# Reading a Binding Surface: A Nanobody Against an S1 Domain

The most distinctive feature of this binding site is a phenylalanine that sits on a strand and offers its aromatic ring to the binder. Around it lie small and greasy residues, and around those a ring of charges. The target is an S1 RNA-binding domain-containing protein from Actinomycetes, and the binder is a nanobody, a single antibody domain that makes contact mainly through three loops, CDR1, CDR2 and CDR3. Residues in both chains are numbered sequentially along the sequences shown.

Target sequence: MTETLLSSGDEIAVTITAVKPFGMFVETAAGVPGLVRGSGADIGDVVRVGVVEFDPAARRFSATLA

Starting nanobody sequence: DVQLVESGGGLVQPGGSLRLSCAYSGSSSGIWLIDWYRQAPGKERELVAGIWIGLLSRADSTNYADSVKGRFTISRDSAKNTVYLQMNSLKPEDTAVYYCNALYYGSGGWKDYWGQGTQVTVSS

The predicted pose of the binder on its target:
């Protein structure tokens, strides 16, 4: 199984893969896409985040900078 | 592929209102964000408002440029695959071509799709 289960409160490393004025879009090492509220990181940066919510059906998550 | 079609632009007097629509079609389940941008002649394209789609819509997250807060409202009708921009108390400085943009995530990663634009003119 290559799927990664994420839970609220997990602290994980993610890579910034797109940036918009309202937020940053990220991927885990397993390729699970997510949204990080905030700014200040550039595409390609690796940042640590705290998972807020994971939707296993849509395989996407939201997080905040740790 | 995702296609975006804007509509609802026109000529309106200062103080008036317009509602813009951004109809999205194609592989729309991969859309994470719909933004409205505008561009006036001789100026750079600027962000107006955005709405988060999907997981982030547990409580729909909307964002606005300071210059439009309190006057513009972005909303979504998911049954119609349409995002609306309600523009009230319009001013001459709101004159611009308005574009919608979709941020999409698929097998090739993140991708932006743009509509053709709709002209809004606020003038007597």
């Amino acid at each position: 199984m290559t799927e990664t289960l994420l839970s609220s409160g997990d602290e994980i490393a993610v890579t910034i893969t797109a940036v918009k004025p309202f937020g940053m879009f990220v991927e885990t090492a397993a390729g699970v896409p997510g949204l990080v509220r905030g700014s200040g990181a550039d595409i390609g940066d690796v940042v640590r985040v705290g998972v807020v919510e994971f939707d296993p059906a849509a395989r996407r998550f939201s997080a905040t900078l740790a | 592929d995702v296609q975006l079609v804007e509509s609802g632009g026109g000529l309106v007097q200062p103080g008036g209102s317009l509602r813009l629509s951004c109809a999205y079609s194609g592989s729309s389940s991969g859309i994470w964000l719909i933004d409205w941008y505008r561009q006036a002649p001789g100026k750079e394209r600027e962000l107006v408002a955005g709405i988060w789609i999907g997981l982030l819509s547990r409580a729909d997250s909307t964002n606005y440029a300071d210059s439009v807060k309190g006057r513009f409202t972005i909303s979504r009708d998911s049954a119609k695959n349409t995002v609306y921009l309600q523009m009230n108390s319009l001013k001459p400085e709101d004159t611009a071509v308005y574009y919608c943009n979709a941020l999409y995530y698929g097998s090739g990663g993140w991708k932006d799709y743009w509509g053709q634009g709709t002209q809004v003119t606020v003038s007597s």

The exposed phenylalanine is the target's F25. In the starting design it was met by W32 and L33 from CDR1, W52 from CDR2, and L103 and W110 from CDR3. The target's F22, P33 and L35 extended this greasy patch. Its charged residues lay nearby: K20 formed a salt bridge with the binder's D112, E27 a hydrogen bond with Y105, and R60 a contact with W32 and L55.

The structures and the binding effects described here were all computed, not measured, and however plausible they look, they remain predictions. Each design below was compared with the working design, meaning the best one found up to that point.

## Y to R at position 105

When it came to Y to R at position 105, binding to the target was predicted to stay about where it was, so the working design kept its tyrosine. Y105, in CDR3, had made a hydrogen bond to the target's E27 and lain against E27 and P33. R105 kept both neighbors and replaced the hydrogen bond with a salt bridge to E27. The likely reason for the even result is that either side chain can satisfy an acidic partner.

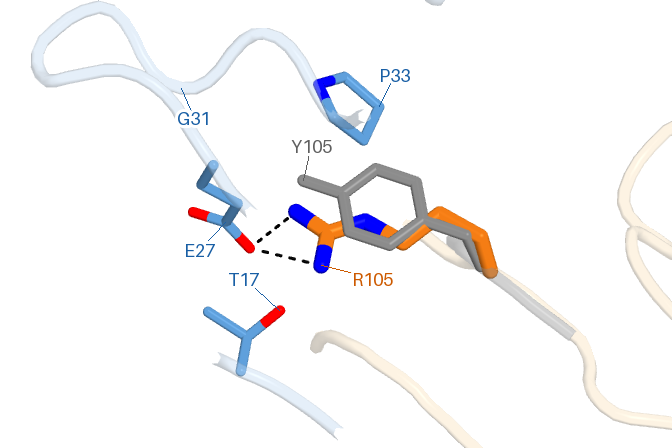
Y to R at position 105, with the old side chain in gray, the new one in orange and the target's T17, E27, G31 and P33 in blue. The close-ups each come from a single predicted structure, whose polar contacts are dashed; the description keeps to bonds found in a majority of the models.

## L to F at position 103

Following L to F at position 103, the binder was predicted to bind the target more tightly, and the mutation was carried forward. L103, in CDR3, had touched the target's K20 and F25. F103 held on to both and reached A18 as well. The gain came despite the modelled loss of a hydrogen bond between the binder's N101 and K20. A larger, aromatic side chain probably covers more of the greasy surface around F25.

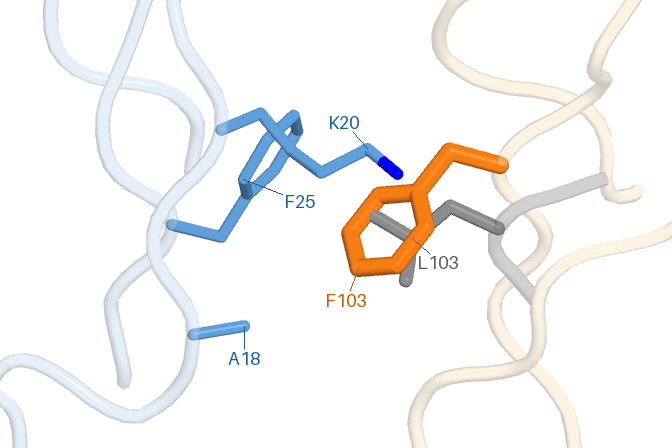
L to F at position 103, shown with the target's A18, K20 and F25.

## L to I at position 55

As a result of L to I at position 55, predicted affinity toward the target was neither gained nor lost to any clear degree, and L55 stayed. This CDR2 residue lay against the target's R60 and F61, and I55 did the same. Leucine and isoleucine are similar in size and equally greasy, which probably explains why the exchange mattered so little.

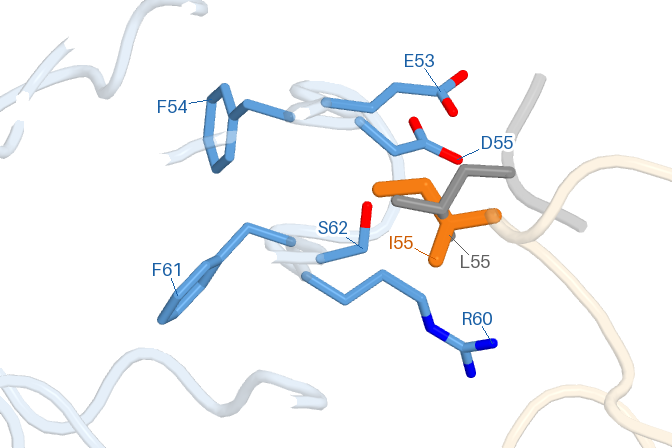
L to I at position 55, shown with the target's E53, F54, D55, R60, F61 and S62.

## L to I at position 55 with F to M at position 103

With L to I at position 55 and F to M at position 103 together, the complex was predicted to form less readily, and neither mutation was kept. I55 touched the target's E53, R60 and F61. M103 kept K20 and F25 but lost A18. Elsewhere, W110 lost its contacts with T17 and A18, and the salt bridge between the binder's D112 and K20 disappeared, although N101 regained a hydrogen bond to K20. Since L to I alone had made little difference in this same background, the loss points to M103, whose flexible chain lacks an aromatic ring.

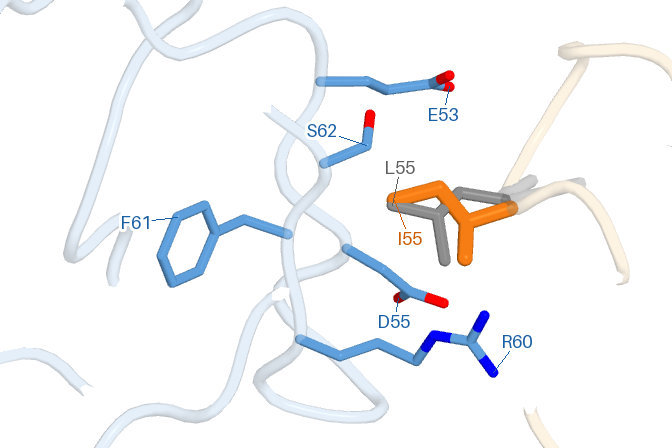
L to I at position 55 from the design that also carried F to M at position 103, shown with the target's E53, D55, R60, F61 and S62.

## L to I at position 56

When it came to L to I at position 56, predicted binding again stayed about level, and the working design was unchanged. L56, also in CDR2, rested against the target's E53. I56 came only lightly near E53 and D55. The two side chains are alike in size and character, and the small shift in contact seems to have cost little.

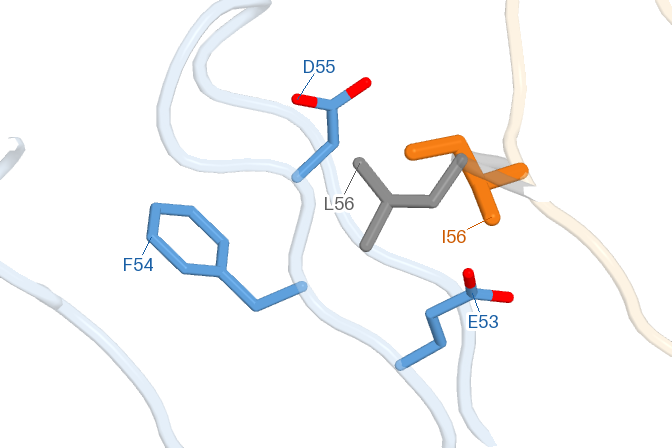
L to I at position 56, shown with the target's E53, F54 and D55.

## W to F at position 110

Following W to F at position 110, the binder was predicted to bind the target less tightly, and W110 was retained. This CDR3 tryptophan had made a hydrogen bond to the target's T17 and covered T17, A18, F25 and P33. F110 touched only F25. A new hydrogen bond between the binder's S57 and the target's E53 did not make up the difference. Phenylalanine is aromatic too, but it is smaller and has no hydrogen-bonding group, so the loss probably reflects both reach and polarity.

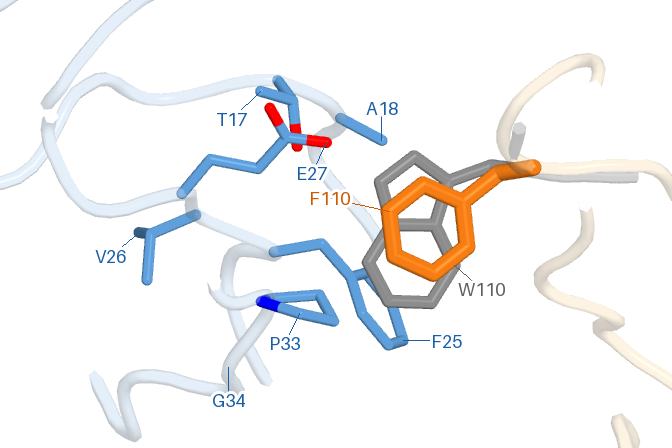
W to F at position 110, shown with the target's T17, A18, F25, V26, E27, P33 and G34.

## W to Q at position 110

As a result of W to Q at position 110, affinity toward the target was predicted to be lost, and the tryptophan stayed once more. Q110 did make a hydrogen bond to the backbone of the target's T17, but every greasy contact of W110, with A18, F25 and P33 among them, was gone. One polar contact apparently could not stand in for a broad aromatic surface.

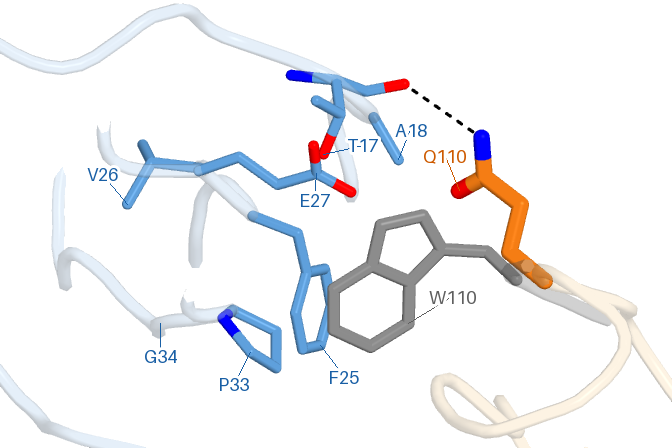
W to Q at position 110, shown with the target's T17, A18, F25, V26, E27, P33 and G34.

## F to D at position 103

With F to D at position 103, the complex was predicted to form less readily, so F103 was kept. D103 formed a salt bridge with the target's K20 and still touched F25, but lost A18. The binder's D112 lost its own salt bridge with K20, and W110 lost T17 and A18. In effect, one charge pair replaced another while aromatic surface was given up, which is a reasonable explanation for the decline.

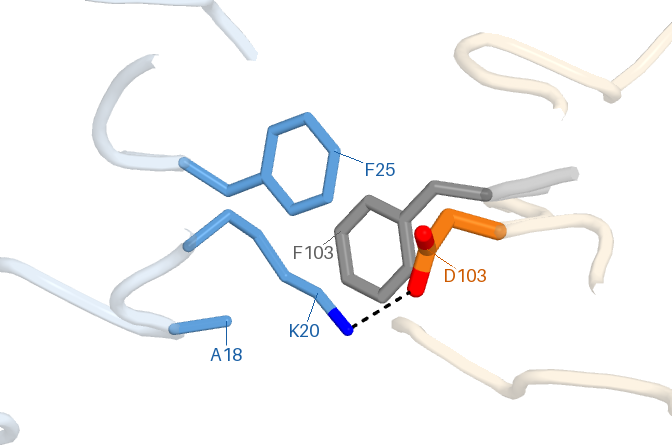
F to D at position 103, shown with the target's A18, K20 and F25.

## W to Q at position 32

When it came to W to Q at position 32, binding to the target was predicted to get worse, and W32 remained. In CDR1, this tryptophan had spanned the target's F25, P33, G34, L35 and R60, one of the widest footprints in the interface. The model with Q32 could not be placed on the target reliably, so its contacts cannot be read. Glutamine is smaller and polar, and probably a poor substitute on such a greasy surface.

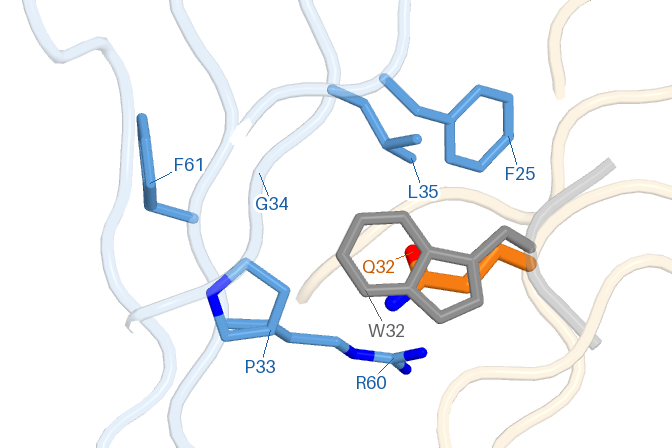
W to Q at position 32, shown with the target's F25, P33, G34, L35, R60 and F61.

## I to V at position 53

Following I to V at position 53, the binder was predicted to bind the target about as tightly as the working design, which was left as it was. I53, in CDR2, had only a marginal contact with the target's R60, and V53 had no lasting one. The binder's S57 gained a hydrogen bond to E53. A side chain that contributes so little contact can probably be trimmed at little cost.

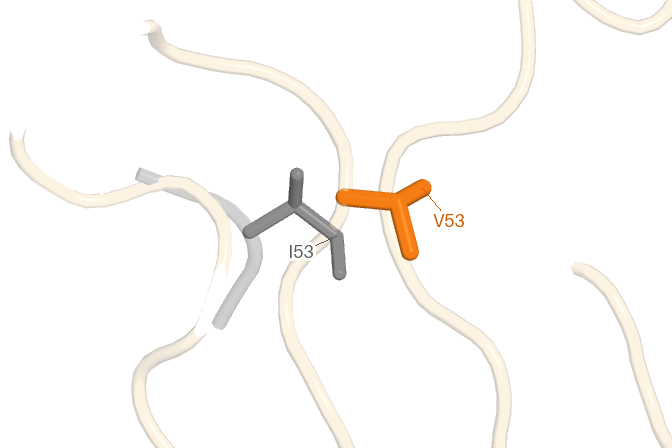
I to V at position 53, where no target residue is close enough to be drawn.

## L to G at position 33

As a result of L to G at position 33, affinity toward the target was predicted to be lost, and L33 was retained. This CDR1 leucine had lain against the target's K20. G33, with no side chain to offer, made no lasting contact, and the neighboring F103 lost its contact with A18. The missing greasy bulk is the likely cause.

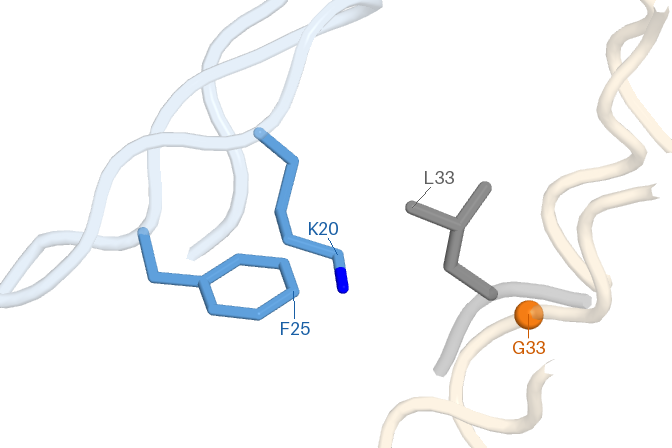
L to G at position 33, shown with the target's K20 and F25.

## I to M at position 31

With I to M at position 31, the complex was predicted to form about as readily as before, and the working design did not change. I31, in CDR1, only grazed the target's R60, and so did M31. One greasy side chain had replaced another at the margin of the interface, which fits the lack of any clear effect.

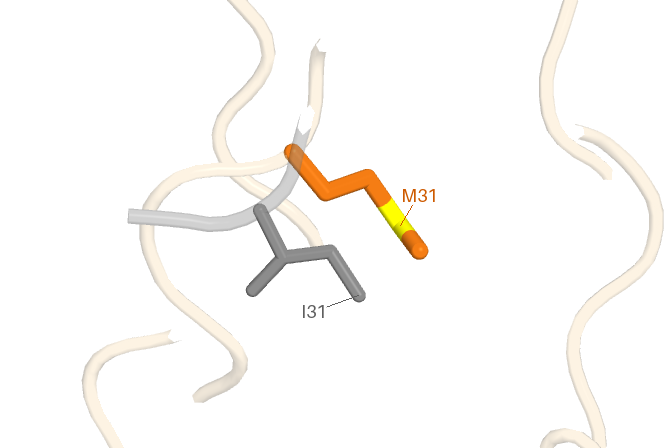
I to M at position 31, where no target residue is close enough to be drawn.

## F to I at position 103

When it came to F to I at position 103, predicted binding got far worse, and F103 was kept. The phenylalanine had covered the target's A18, K20 and F25. With I103, the complex could not be modelled in a dependable position, so no contacts explain the size of the drop. The loss of the aromatic ring is a plausible contributor.

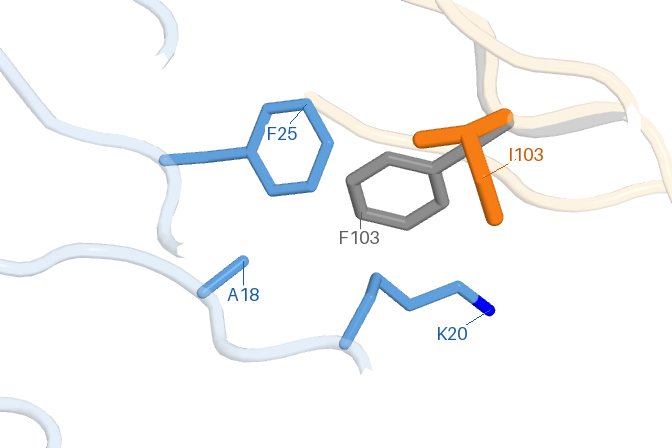
F to I at position 103, with the variant laid onto the earlier design's pose and the target's A18, K20 and F25 shown.

## D to K at position 112

Following D to K at position 112, the binder was predicted to bind the target far less tightly, and D112 was retained. This CDR3 aspartate had formed a salt bridge with the target's K20. Lysine reverses the charge, so two positive groups would face each other, and repulsion is the likely problem. The modelled complex had no trustworthy arrangement from which to read new contacts.

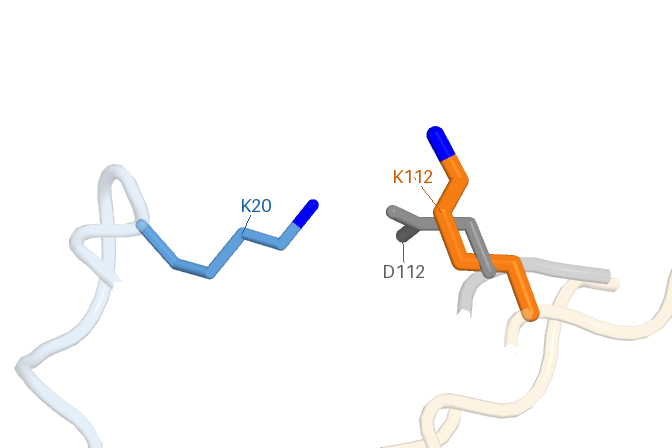
D to K at position 112, shown with the target's K20.

## L to G at position 55 with D to G at position 112

As a result of L to G at position 55 and D to G at position 112, affinity toward the target was predicted to be lost, and both original residues stayed. G55 kept only a faint contact with the target's D55 and R60, where L55 had lain against R60 and F61. G112 made no lasting contact, so the salt bridge with K20 was gone. The binder's W32 also lost L35. Both positions gave up contact, and this design cannot say which mattered more.

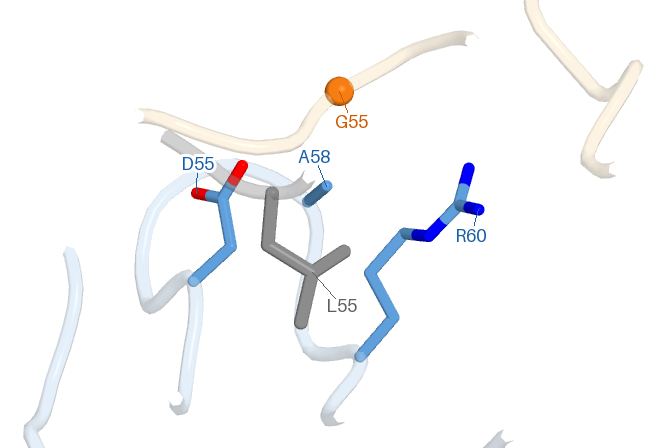
L to G at position 55, from the design that also carried D to G at position 112, with the old binder laid onto the new pose and the target's D55, A58 and R60 shown.

## L to H at position 55

With L to H at position 55, the complex was predicted to form more readily, and H55 entered the working design alongside F103. L55 had touched the target's R60 and F61. H55 gave up F61 but both touched R60 and formed a hydrogen bond with it. A polar side chain probably suits the charged arginine better than a purely greasy one.

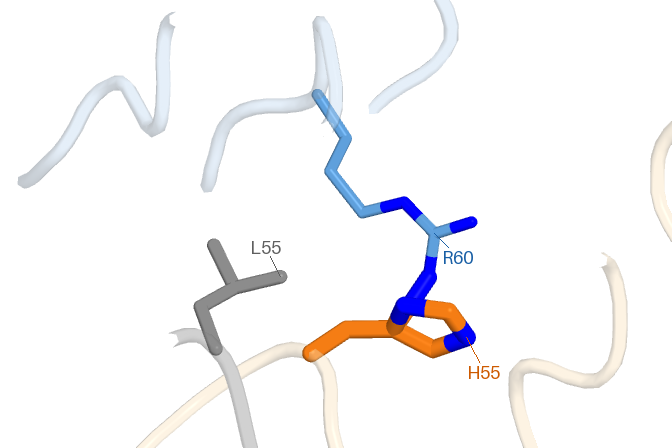
L to H at position 55, with the old binder laid onto the new pose and the target's R60 shown.

## F to L at position 103

When it came to F to L at position 103, now tested alongside H55, predicted binding got far worse, and F103 stayed. L103 kept the target's K20 and F25 but lost A18. The binder's Y105 lost its contact with E27 and its hydrogen bond to the backbone of G31, and W110 lost T17. The smaller, non-aromatic side chain probably leaves the greasy patch less well covered.

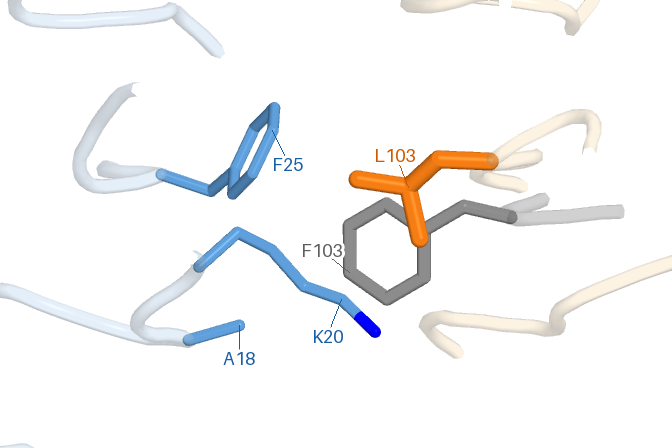
F to L at position 103, shown with the target's A18, K20 and F25.

## W to L at position 52 with H to K at position 55

Following W to L at position 52 and H to K at position 55, the binder was predicted to bind the target far more tightly, and both mutations were adopted. In CDR2, L52 kept the target's F22 and L35 but lost F25. K55 gave up the hydrogen bond to R60 and came only slightly near D55. Elsewhere, the binder's I31 gained a hydrogen bond to R60 through its backbone, and R58 gained one to the backbone of V52, while L47 lost F22. The direct contacts of both mutated residues shrank, so they do not explain the gain. The new bonds nearby may contribute, but the two mutations were never separated.

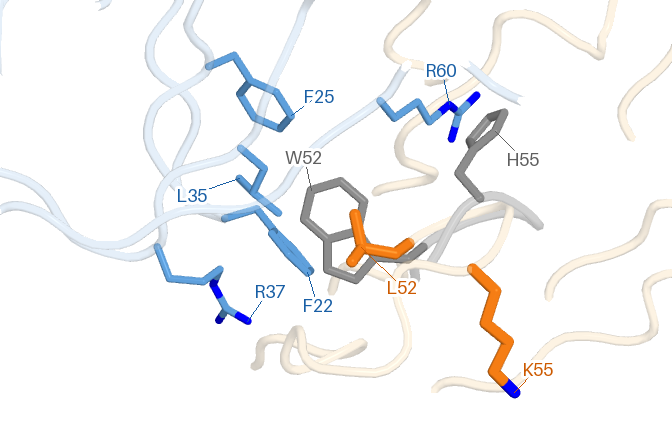
W to L at position 52 and H to K at position 55, shown with the target's F22, F25, L35, R37 and R60.

## The final design

This last design was the best overall, and it was predicted to bind far more tightly than the starting one. It differs from the start by W to L at position 52, L to K at position 55 (by way of histidine) and L to F at position 103.

Final nanobody sequence: DVQLVESGGGLVQPGGSLRLSCAYSGSSSGIWLIDWYRQAPGKERELVAGILIGKLSRADSTNYADSVKGRFTISRDSAKNTVYLQMNSLKPEDTAVYYCNAFYYGSGGWKDYWGQGTQVTVSS

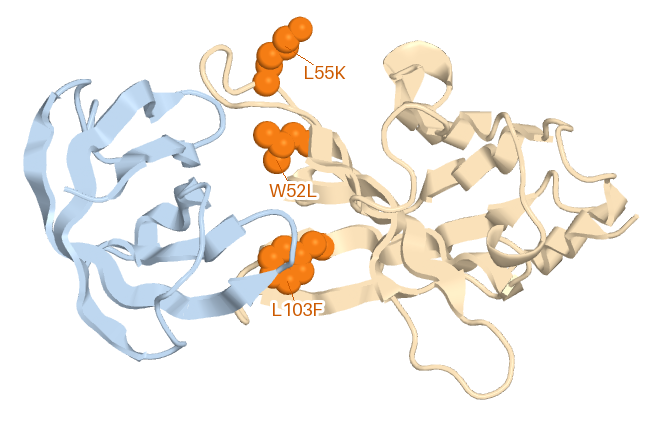
The whole final complex, with the target in pale blue, the binder in pale orange and the side chains that differ from the start as orange spheres.

## What this target wants from a binder

The predictions favor a broad greasy and aromatic surface over the target's F25, edged with well-placed charge. Position 103 calls for phenylalanine: leucine, isoleucine and aspartate were all predicted to be worse, and methionine very probably so. Position 110 favors tryptophan, which combines wide coverage with a hydrogen bond to T17; neither phenylalanine nor glutamine offered both. Position 32 favors tryptophan over glutamine, and position 33 favors leucine over glycine.

Charge matters at the edge. Position 112 favors an acid facing the target's K20, and a lysine there is best avoided. Glycine also looks unpromising, though it was tried only together with a change at position 55. Position 105 accepts tyrosine or arginine, both able to pair with E27.

CDR2 is less settled. At position 55, histidine was favored over leucine, and isoleucine was about equal to leucine. Lysine belongs to the best design, but its own share of the gain is unknown, as is that of leucine at position 52. Conservative greasy exchanges at positions 31, 53 and 56 made little predicted difference, so these are gentler places to vary the sequence. The contacts most worth protecting are those around F25 and K20.